The target was a TPM domain-containing protein from Burkholderiales: MTVALSFGQRLGRALKHWLATASAGRKAFPDTTLAAIERAISDGEQLHRAELRLILEHSLGLREAFQGLSNRERARQLFAQYGVWDTEENCGVLIYINLAEHQVDIVADRHVGRRIPAQQWQAICRTMTQGYASDEYHASTLKAIDALNDLLRLHFPSNGPRPNQLPNQPIVL

The starting nanobody, numbered sequentially along its chain, was: QLQLVESGGGLVQAGGSMRLSCAASRNVFIFAMGWHRQAPGKQRELVAKILYKYIKYADSVKGRFTISRDNTKNTVYLQMNSLKVEDTAVYYCAASDLDEGLGYWGQGTQVTVSS

This is the structural model for those sequences.
């Protein structure tokens, strides 16, 4: 159960997201970092059967921020919107990053989620959020993706070539 | 900890219509819900699924079947129109709990389309 935000807290959250800039986000995640992320996801899919997707969002819209939309709820919406739920073996995994809040959520479909305890997902997310607190966006994100690929390989090892079902390129919102 | 109970199946003439219901034992608003079917001697196949406002249909049923949900009744529907003999199958309701990473299936309901 989440404690509801007061009206003033909702206004403050909306302002924080409104003041967050795409320029700061592009500095944190330049094209070279986004390309490295894409390569890491692509390389990982040779090791495991999960379909991994990463979405980076600079900030929420004013309406969503004011309404108290949680990072987890936003991640579920994006999981649906960008088709991560639409995999043949229910093996989609979304990494969602909200830069304005320095928050990361991982949403996994049922085939993957039932095999991996929540604490392991949370540890991977903490690698990123701790790195973001120290402005280490590139290194911490790639370290986290590497750890996630190892975890997925342990539980869902590749059994041969297969068609890629989801694009590997990060989505920047 | 989620129970799914399908109903509404039965015998129908080709060209006819039928609506299946899947009652969930608790709120499934944030769940990915869907219908699968298994014809005799065939593998179970996706028919339709819904997550929030996003819907996907199998190519074989597009334009004929409609998935919908009523969150106040914790129920998911499959409206089947212009039924064909090849739609004959056991239809299963499925749910994915994205927060827990768990999946659930109902016990199935038989749909038989006669020529």
């Amino acid at each position: 159960m989440t404690v509801a935000l007061s009206f003033g807290q909702r206004l403050g959250r909306a302002l924080k997201h409104w003041l967050a800039t795409a320029s700061a986000g592009r500095k944190a995640f330049p094209d070279t970092t986004l390309a490295a992320i894409e390569r890491a996801i692509s390389d990982g899919e040779q090791l495991h059967r999960a379909e991994l997707r990463l979405i980076l969002e600079h900030s929420l819209g004013l309406r969503e921020a004011f309404q108290g939309l949680s990072n987890r709820e936003r991640a579920r919406q994006l999981f649906a919107q960008y088709g991560v739920w639409d995999t043949e073996e229910n093996c989609g995994v979304l990494i969602y990053i909200n830069l304005a809040e320095h928050q990361v959520d991982i949403v996994a479909d049922r085939h993957v989620g039932r095999r991996i305890p929540a604490q392991q997902w949370q540890a991977i997310c903490r690698t990123m959020t701790q790195g973001y607190a120290s402005d280490e966006y590139h290194a911490s994100t790639l370290k986290a993706i590497d750890a996630l690929n190892d975890l997925l390989r342990l539980h869902f090892p590749s059994n041969g070539p297969r068609p890629n079902q989801l694009p590997n390129q990060p989505i920047v919102l | 900890q989620l129970q799914l109970v399908e109903s509404g199946g039965g015998l129908v003439q080709a060209g006819g219509s039928m609506r299946l219901s899947c009652a969930a034992s608790r709120n499934v608003f944030i769940f990915a819900m869907g219908w699968h079917r298994q014809a005799p001697g065939k593998q179970r196949e996706l028919v339709a699924k819904i997550l929030y406002k996003y819907i996907k249909y199998a190519d074989s049923v597009k334009g004929r079947f409609t998935i919908s949900r009523d969150n106040t009744k914790n129920t998911v529907y499959l409206q089947m129109n212009s039924l064909k003999v090849e739609d004959t199958a056991v239809y299963y309701c499925a749910a994915s709990d994205l927060d827990e990473g768990l999946g659930y299936w109902g016990q199935g309901t038989q749909v038989t389309v006669s020529s």

All structures and binding effects described here were predicted by computation, not measured.

The first variant, L98T/D99L, altered two neighbours in CDR3. L98 had rested against the target's F79 and V107 and hydrogen-bonded through its backbone to R72, while D99 had formed salt bridges with target R72 and R76. The variant ranked worse than the starting design. It could not be placed reliably on the target, and the loss of either hydrophobic bulk or negative charge may have been responsible.

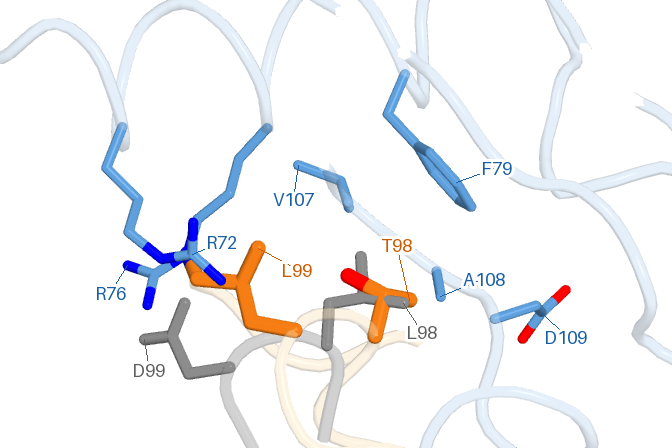
L98T/D99L beside target R72, R76, F79 and V107, with old side chains gray, new ones orange and target residues blue. Throughout, dashed lines are the polar contacts of just the one model drawn; the text counts only contacts that most of the models share.

D99N changed only the aspartate that paired with the two target arginines. This swap was predicted to weaken binding. No dependable pose emerged, but because asparagine is close to aspartate in shape and is neutral, the charge probably mattered.

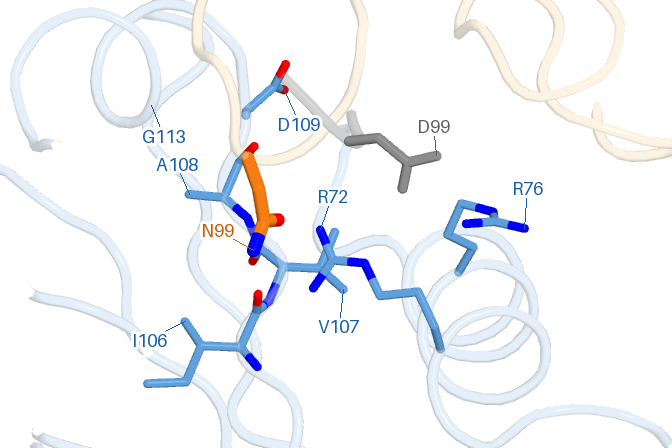
D99N laid onto the earlier design's pose, near target R72 and R76.

G103E replaced a CDR3 glycine that had only grazed target R110. The modelled interface improved, and the variant became the incumbent. E103 lay against R110 and formed a salt bridge with it, which apparently outweighed the contacts shed by binder S96, L98 and D99.

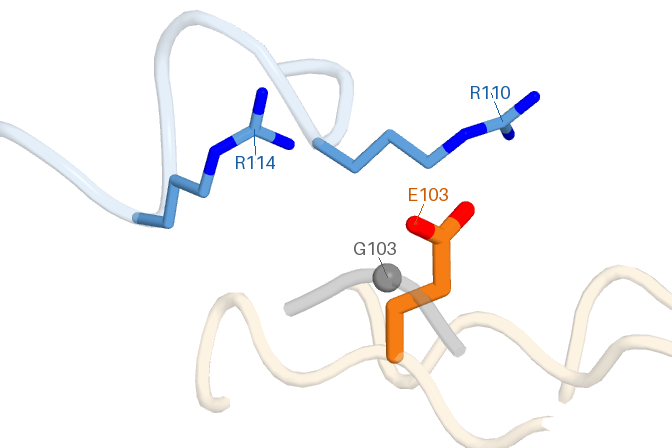
G103E with target R110 and R114.

In Y52D/L98I, the CDR2 tyrosine had hydrogen-bonded to target R76 and leaned on R76 and Q77, and the leucine had touched target F79 and V107. The pair ranked far worse than the incumbent. With no trustworthy pose, the cost could not be divided between removing an aromatic ring and moving the branch point of an aliphatic side chain.

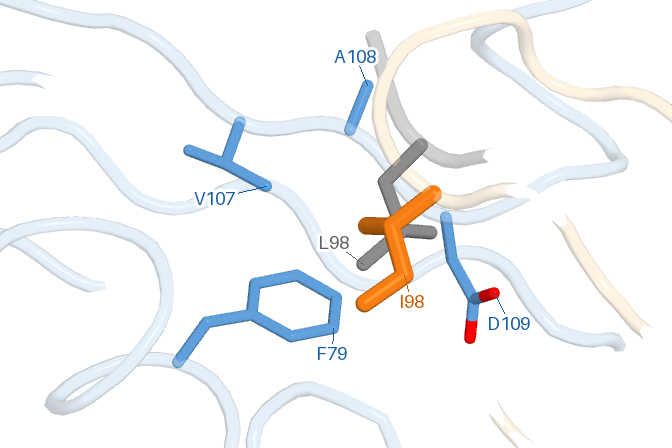
The L98I swap near target F79 and V107.

D99E lengthened the acid that bridged target R72 and R76 by one methylene group. Predicted binding weakened. Both salt bridges persisted, so the contacts did not explain the result, although a longer, more flexible side chain may be costlier to hold in place.

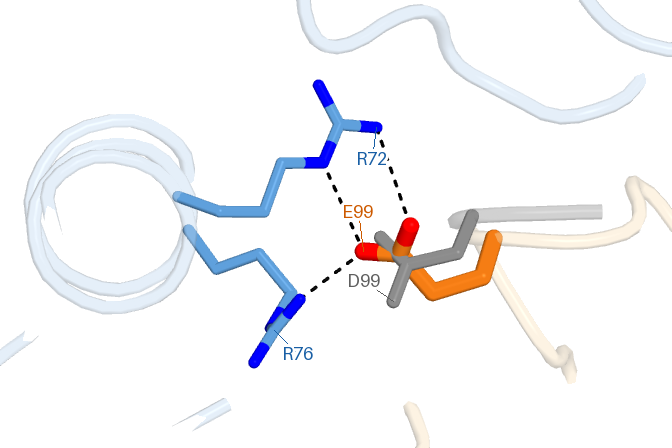
D99E with target R72 and R76.

S96F exchanged a CDR3 serine, hydrogen-bonded to target R110, for an aromatic residue. It ranked better and was carried forward with G103E. The ring settled against target D109 and R110, while binder L51 and Y54 gained contacts with target F79 and W85, respectively, and L98 recovered its backbone hydrogen bond. The added buried surface was plausibly worth more than the serine's polar bond and some lost packing by E103.

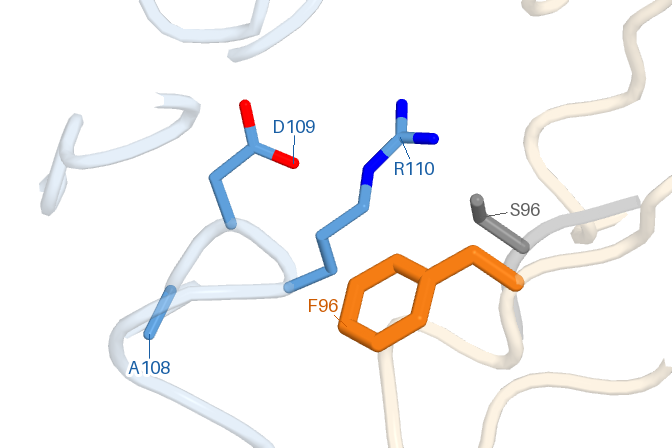
S96F beside target A108, D109 and R110.

G101Q added a side chain where CDR3 had just brushed target G113 and R114. The ranking was essentially unchanged, and the incumbent stood. Q101 contacted both residues and hydrogen-bonded to the target backbone at A108 and R114, but binder L51, Y54 and L98 each lost a hydrophobic contact, which may have cancelled the gain.

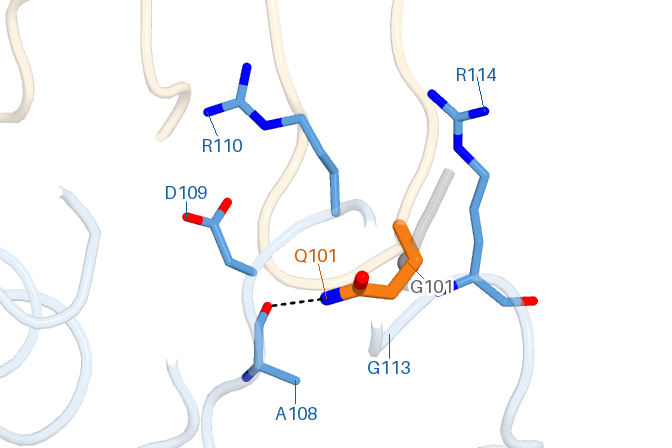
G101Q with target A108, G113 and R114.

I55F/D99W placed aromatics at a CDR2 position that had lightly touched target W85 and at the aspartate held by target R72 and R76. The modelled interface deteriorated sharply, leaving no well-defined pose. Loss of the acid was a likely contributor, given D99N, though the effect of I55F was not isolated.

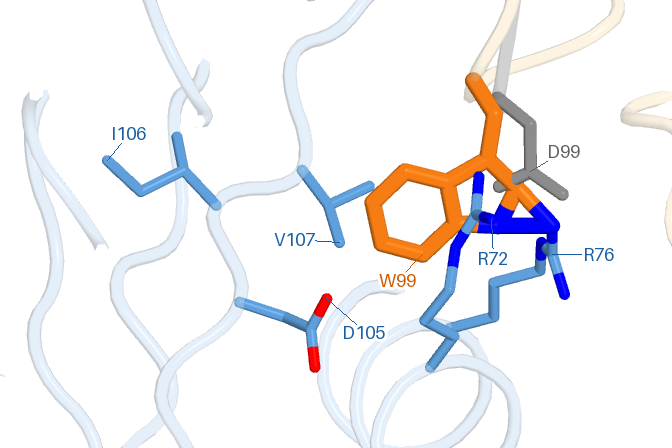
The D99W swap near target R72 and R76.

L51Y/F96R changed a CDR2 leucine seated on target F79, A80 and W85, together with the phenylalanine lying on target D109 and R110. Binding was predicted to weaken greatly, and the arrangement of the complex was uncertain. Tyrosine may have been too large for the leucine's site, or the new arginine may have been repelled by R110.

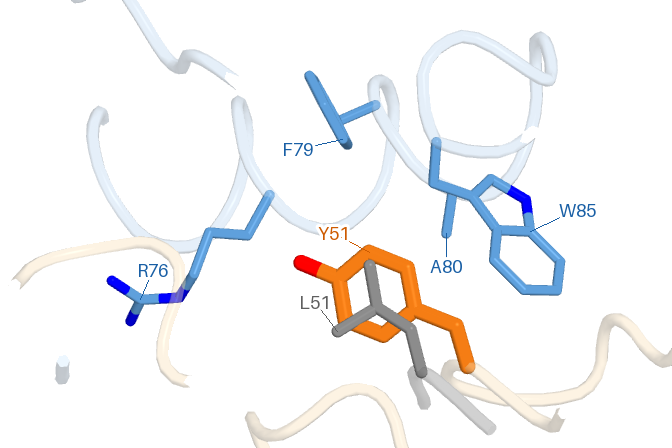
The L51Y swap with target F79, A80 and W85.

I30Y/K49Q involved CDR1 and CDR2. I30 had touched target R76, while K49 had lain along target W85, hydrogen-bonded to its backbone and formed a salt bridge with D86. This variant ranked worse. Y30 reached target E73 as well as R76, whereas Q49 kept only the packing against W85. The lysine's missing polar interactions offered the simpler explanation, but neither swap was tested alone.

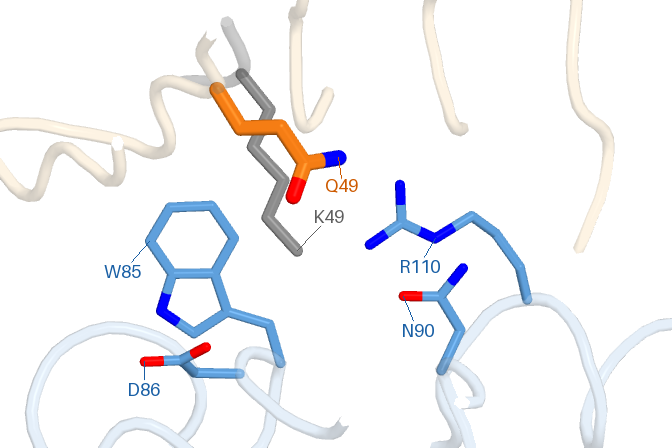
The K49Q swap beside target W85 and D86.

Y54S/G101D replaced a CDR2 tyrosine covering target A80, Q81 and W85 and the glycine near target G113 and R114. The modelled interface deteriorated. S54 still touched A80 and W85 and hydrogen-bonded to the A80 backbone, but no longer reached Q81. D101 met G113 and R114 without forming a salt bridge. A smaller covered surface or an unpaired charge could have accounted for the decline.

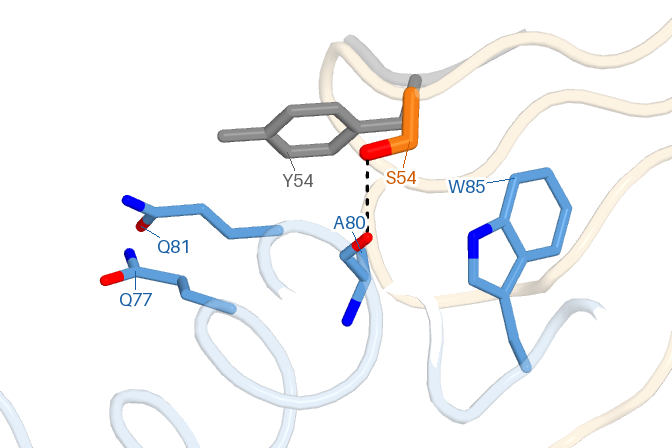
The Y54S swap with target A80, Q81 and W85.

L98Q put an amide in place of the leucine that contacted target R76, F79 and V107 and bonded through its backbone to R72. It ranked far worse. Of these partners Q98 retained only V107, and binder Y52 also lost its hydrogen bond to R76, suggesting that this patch needed a nonpolar side chain.

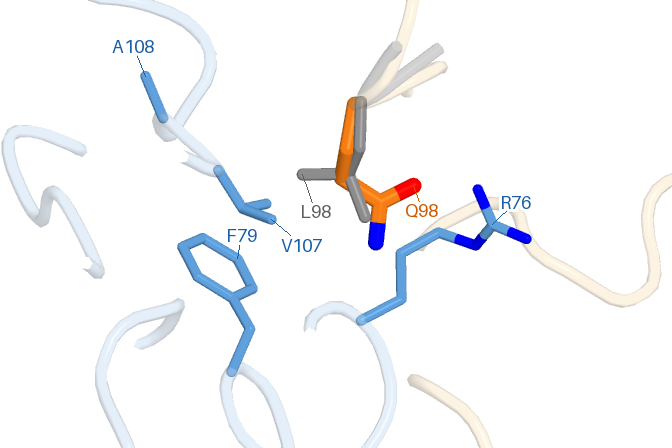
L98Q among target R76, F79 and V107.

F29A/A32I altered two CDR1 residues, of which F29 had skimmed target E73 and A32 had made no consistent contact. The pair was predicted to strengthen binding greatly and became the incumbent, retaining S96F and G103E. A29 had no lasting target contact, while I32 pressed against target W85 and R110, and binder E103 lost its salt bridge to R110. The isoleucine may have filled a gap at the interface, although removing F29 could also have contributed.

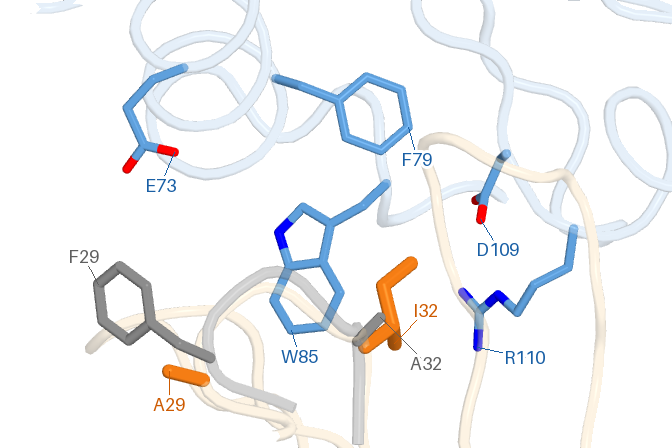
F29A/A32I with target E73, W85 and R110.

I32E/F96Y made two side chains more polar: the isoleucine against target W85 and R110, and the phenylalanine against target D109, R110 and G113. The variant ranked about level with the incumbent and was not kept. E32 formed a salt bridge with R110, and Y96 hydrogen-bonded to the target backbone from A108 to R110. These gains were perhaps offset by the cost of burying polar groups and by the closeness of E32 to the like-charged D109.

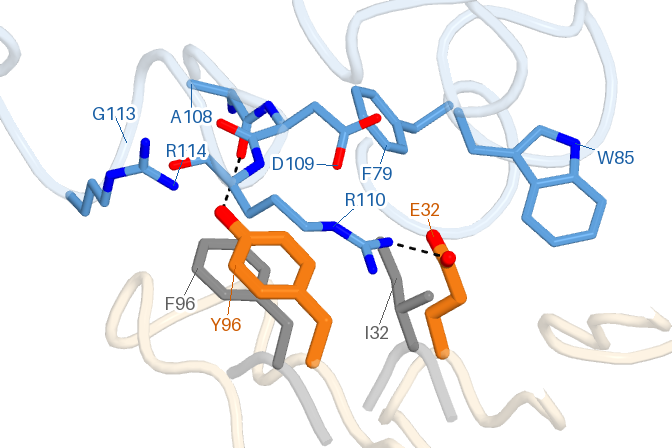
I32E/F96Y near target W85, A108, D109 and R110.

L51V shortened the leucine that sat on target F79, A80 and W85. The swap was predicted to weaken binding. Valine kept A80 and W85 but seemed too short to reach F79. In addition, binder I32 lost contact with W85, and binder K49 lost its salt bridge to target D86.

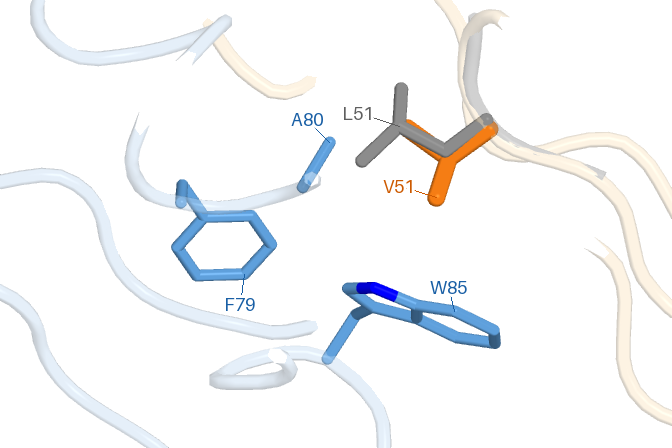
L51V beside target F79, A80 and W85.

L51D introduced an acid at the same leucine, facing the same three target residues. Here the modelled interface deteriorated severely. D51 gained a salt bridge with target R76 but lost F79, and the hydrogen bonds from binder Y52 to R76 and from binder L98 to target R72 disappeared. A new ion pair apparently could not compensate for placing charge on a hydrophobic patch.

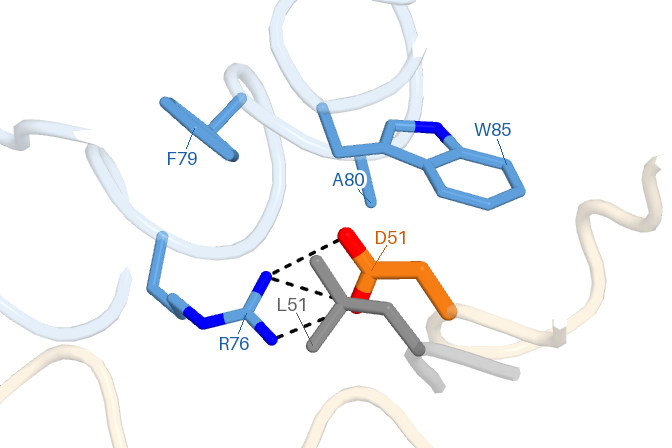
L51D with target R76, F79, A80 and W85.

The best design overall, F29A/A32I/S96F/G103E, ranked far better than the start and had a confidently predicted interface. Its sequence was: QLQLVESGGGLVQAGGSMRLSCAASRNVAIFIMGWHRQAPGKQRELVAKILYKYIKYADSVKGRFTISRDNTKNTVYLQMNSLKVEDTAVYYCAAFDLDEGLEYWGQGTQVTVSS

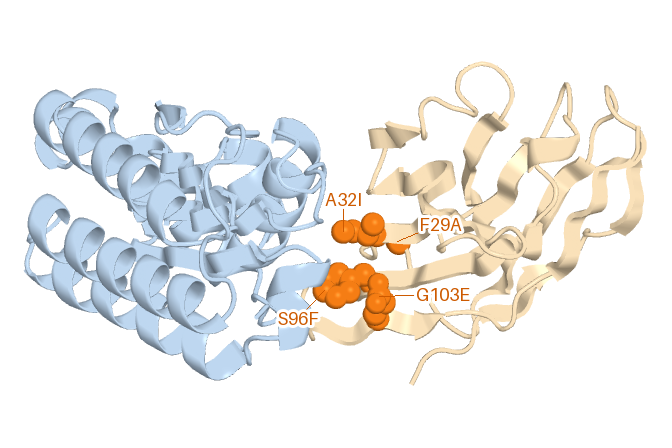
The final complex, with the target pale blue, the binder pale orange and the side chains that differ from the start as orange spheres.

Taken together, the predictions favored a binder that covered the target's F79, A80, W85 and V107 with well-fitted nonpolar side chains. Leucine was preferred at binder positions 51 and 98, with Y52 and Y54 lying along the adjoining target helix. Around target R110 the predictions favored an aromatic residue at binder position 96 and, in combination with A29, isoleucine at 32. The more polar pairing of E32 and Y96 was tolerated but brought no gain.

Around this core, the favored charges complemented those of the target. Binder D99 paired with target R72 and R76, and neither asparagine nor glutamate matched it. Binder K49 and K56 paired with target D86, although K56 was never varied, and binder E103 paired with a target arginine, R110 at first and R114 in the final design. The predictions argued against shortening L51, making L51 or L98 polar, or replacing D99, and they gave no reason to trade existing hydrophobic contacts for additional hydrogen bonds or salt bridges.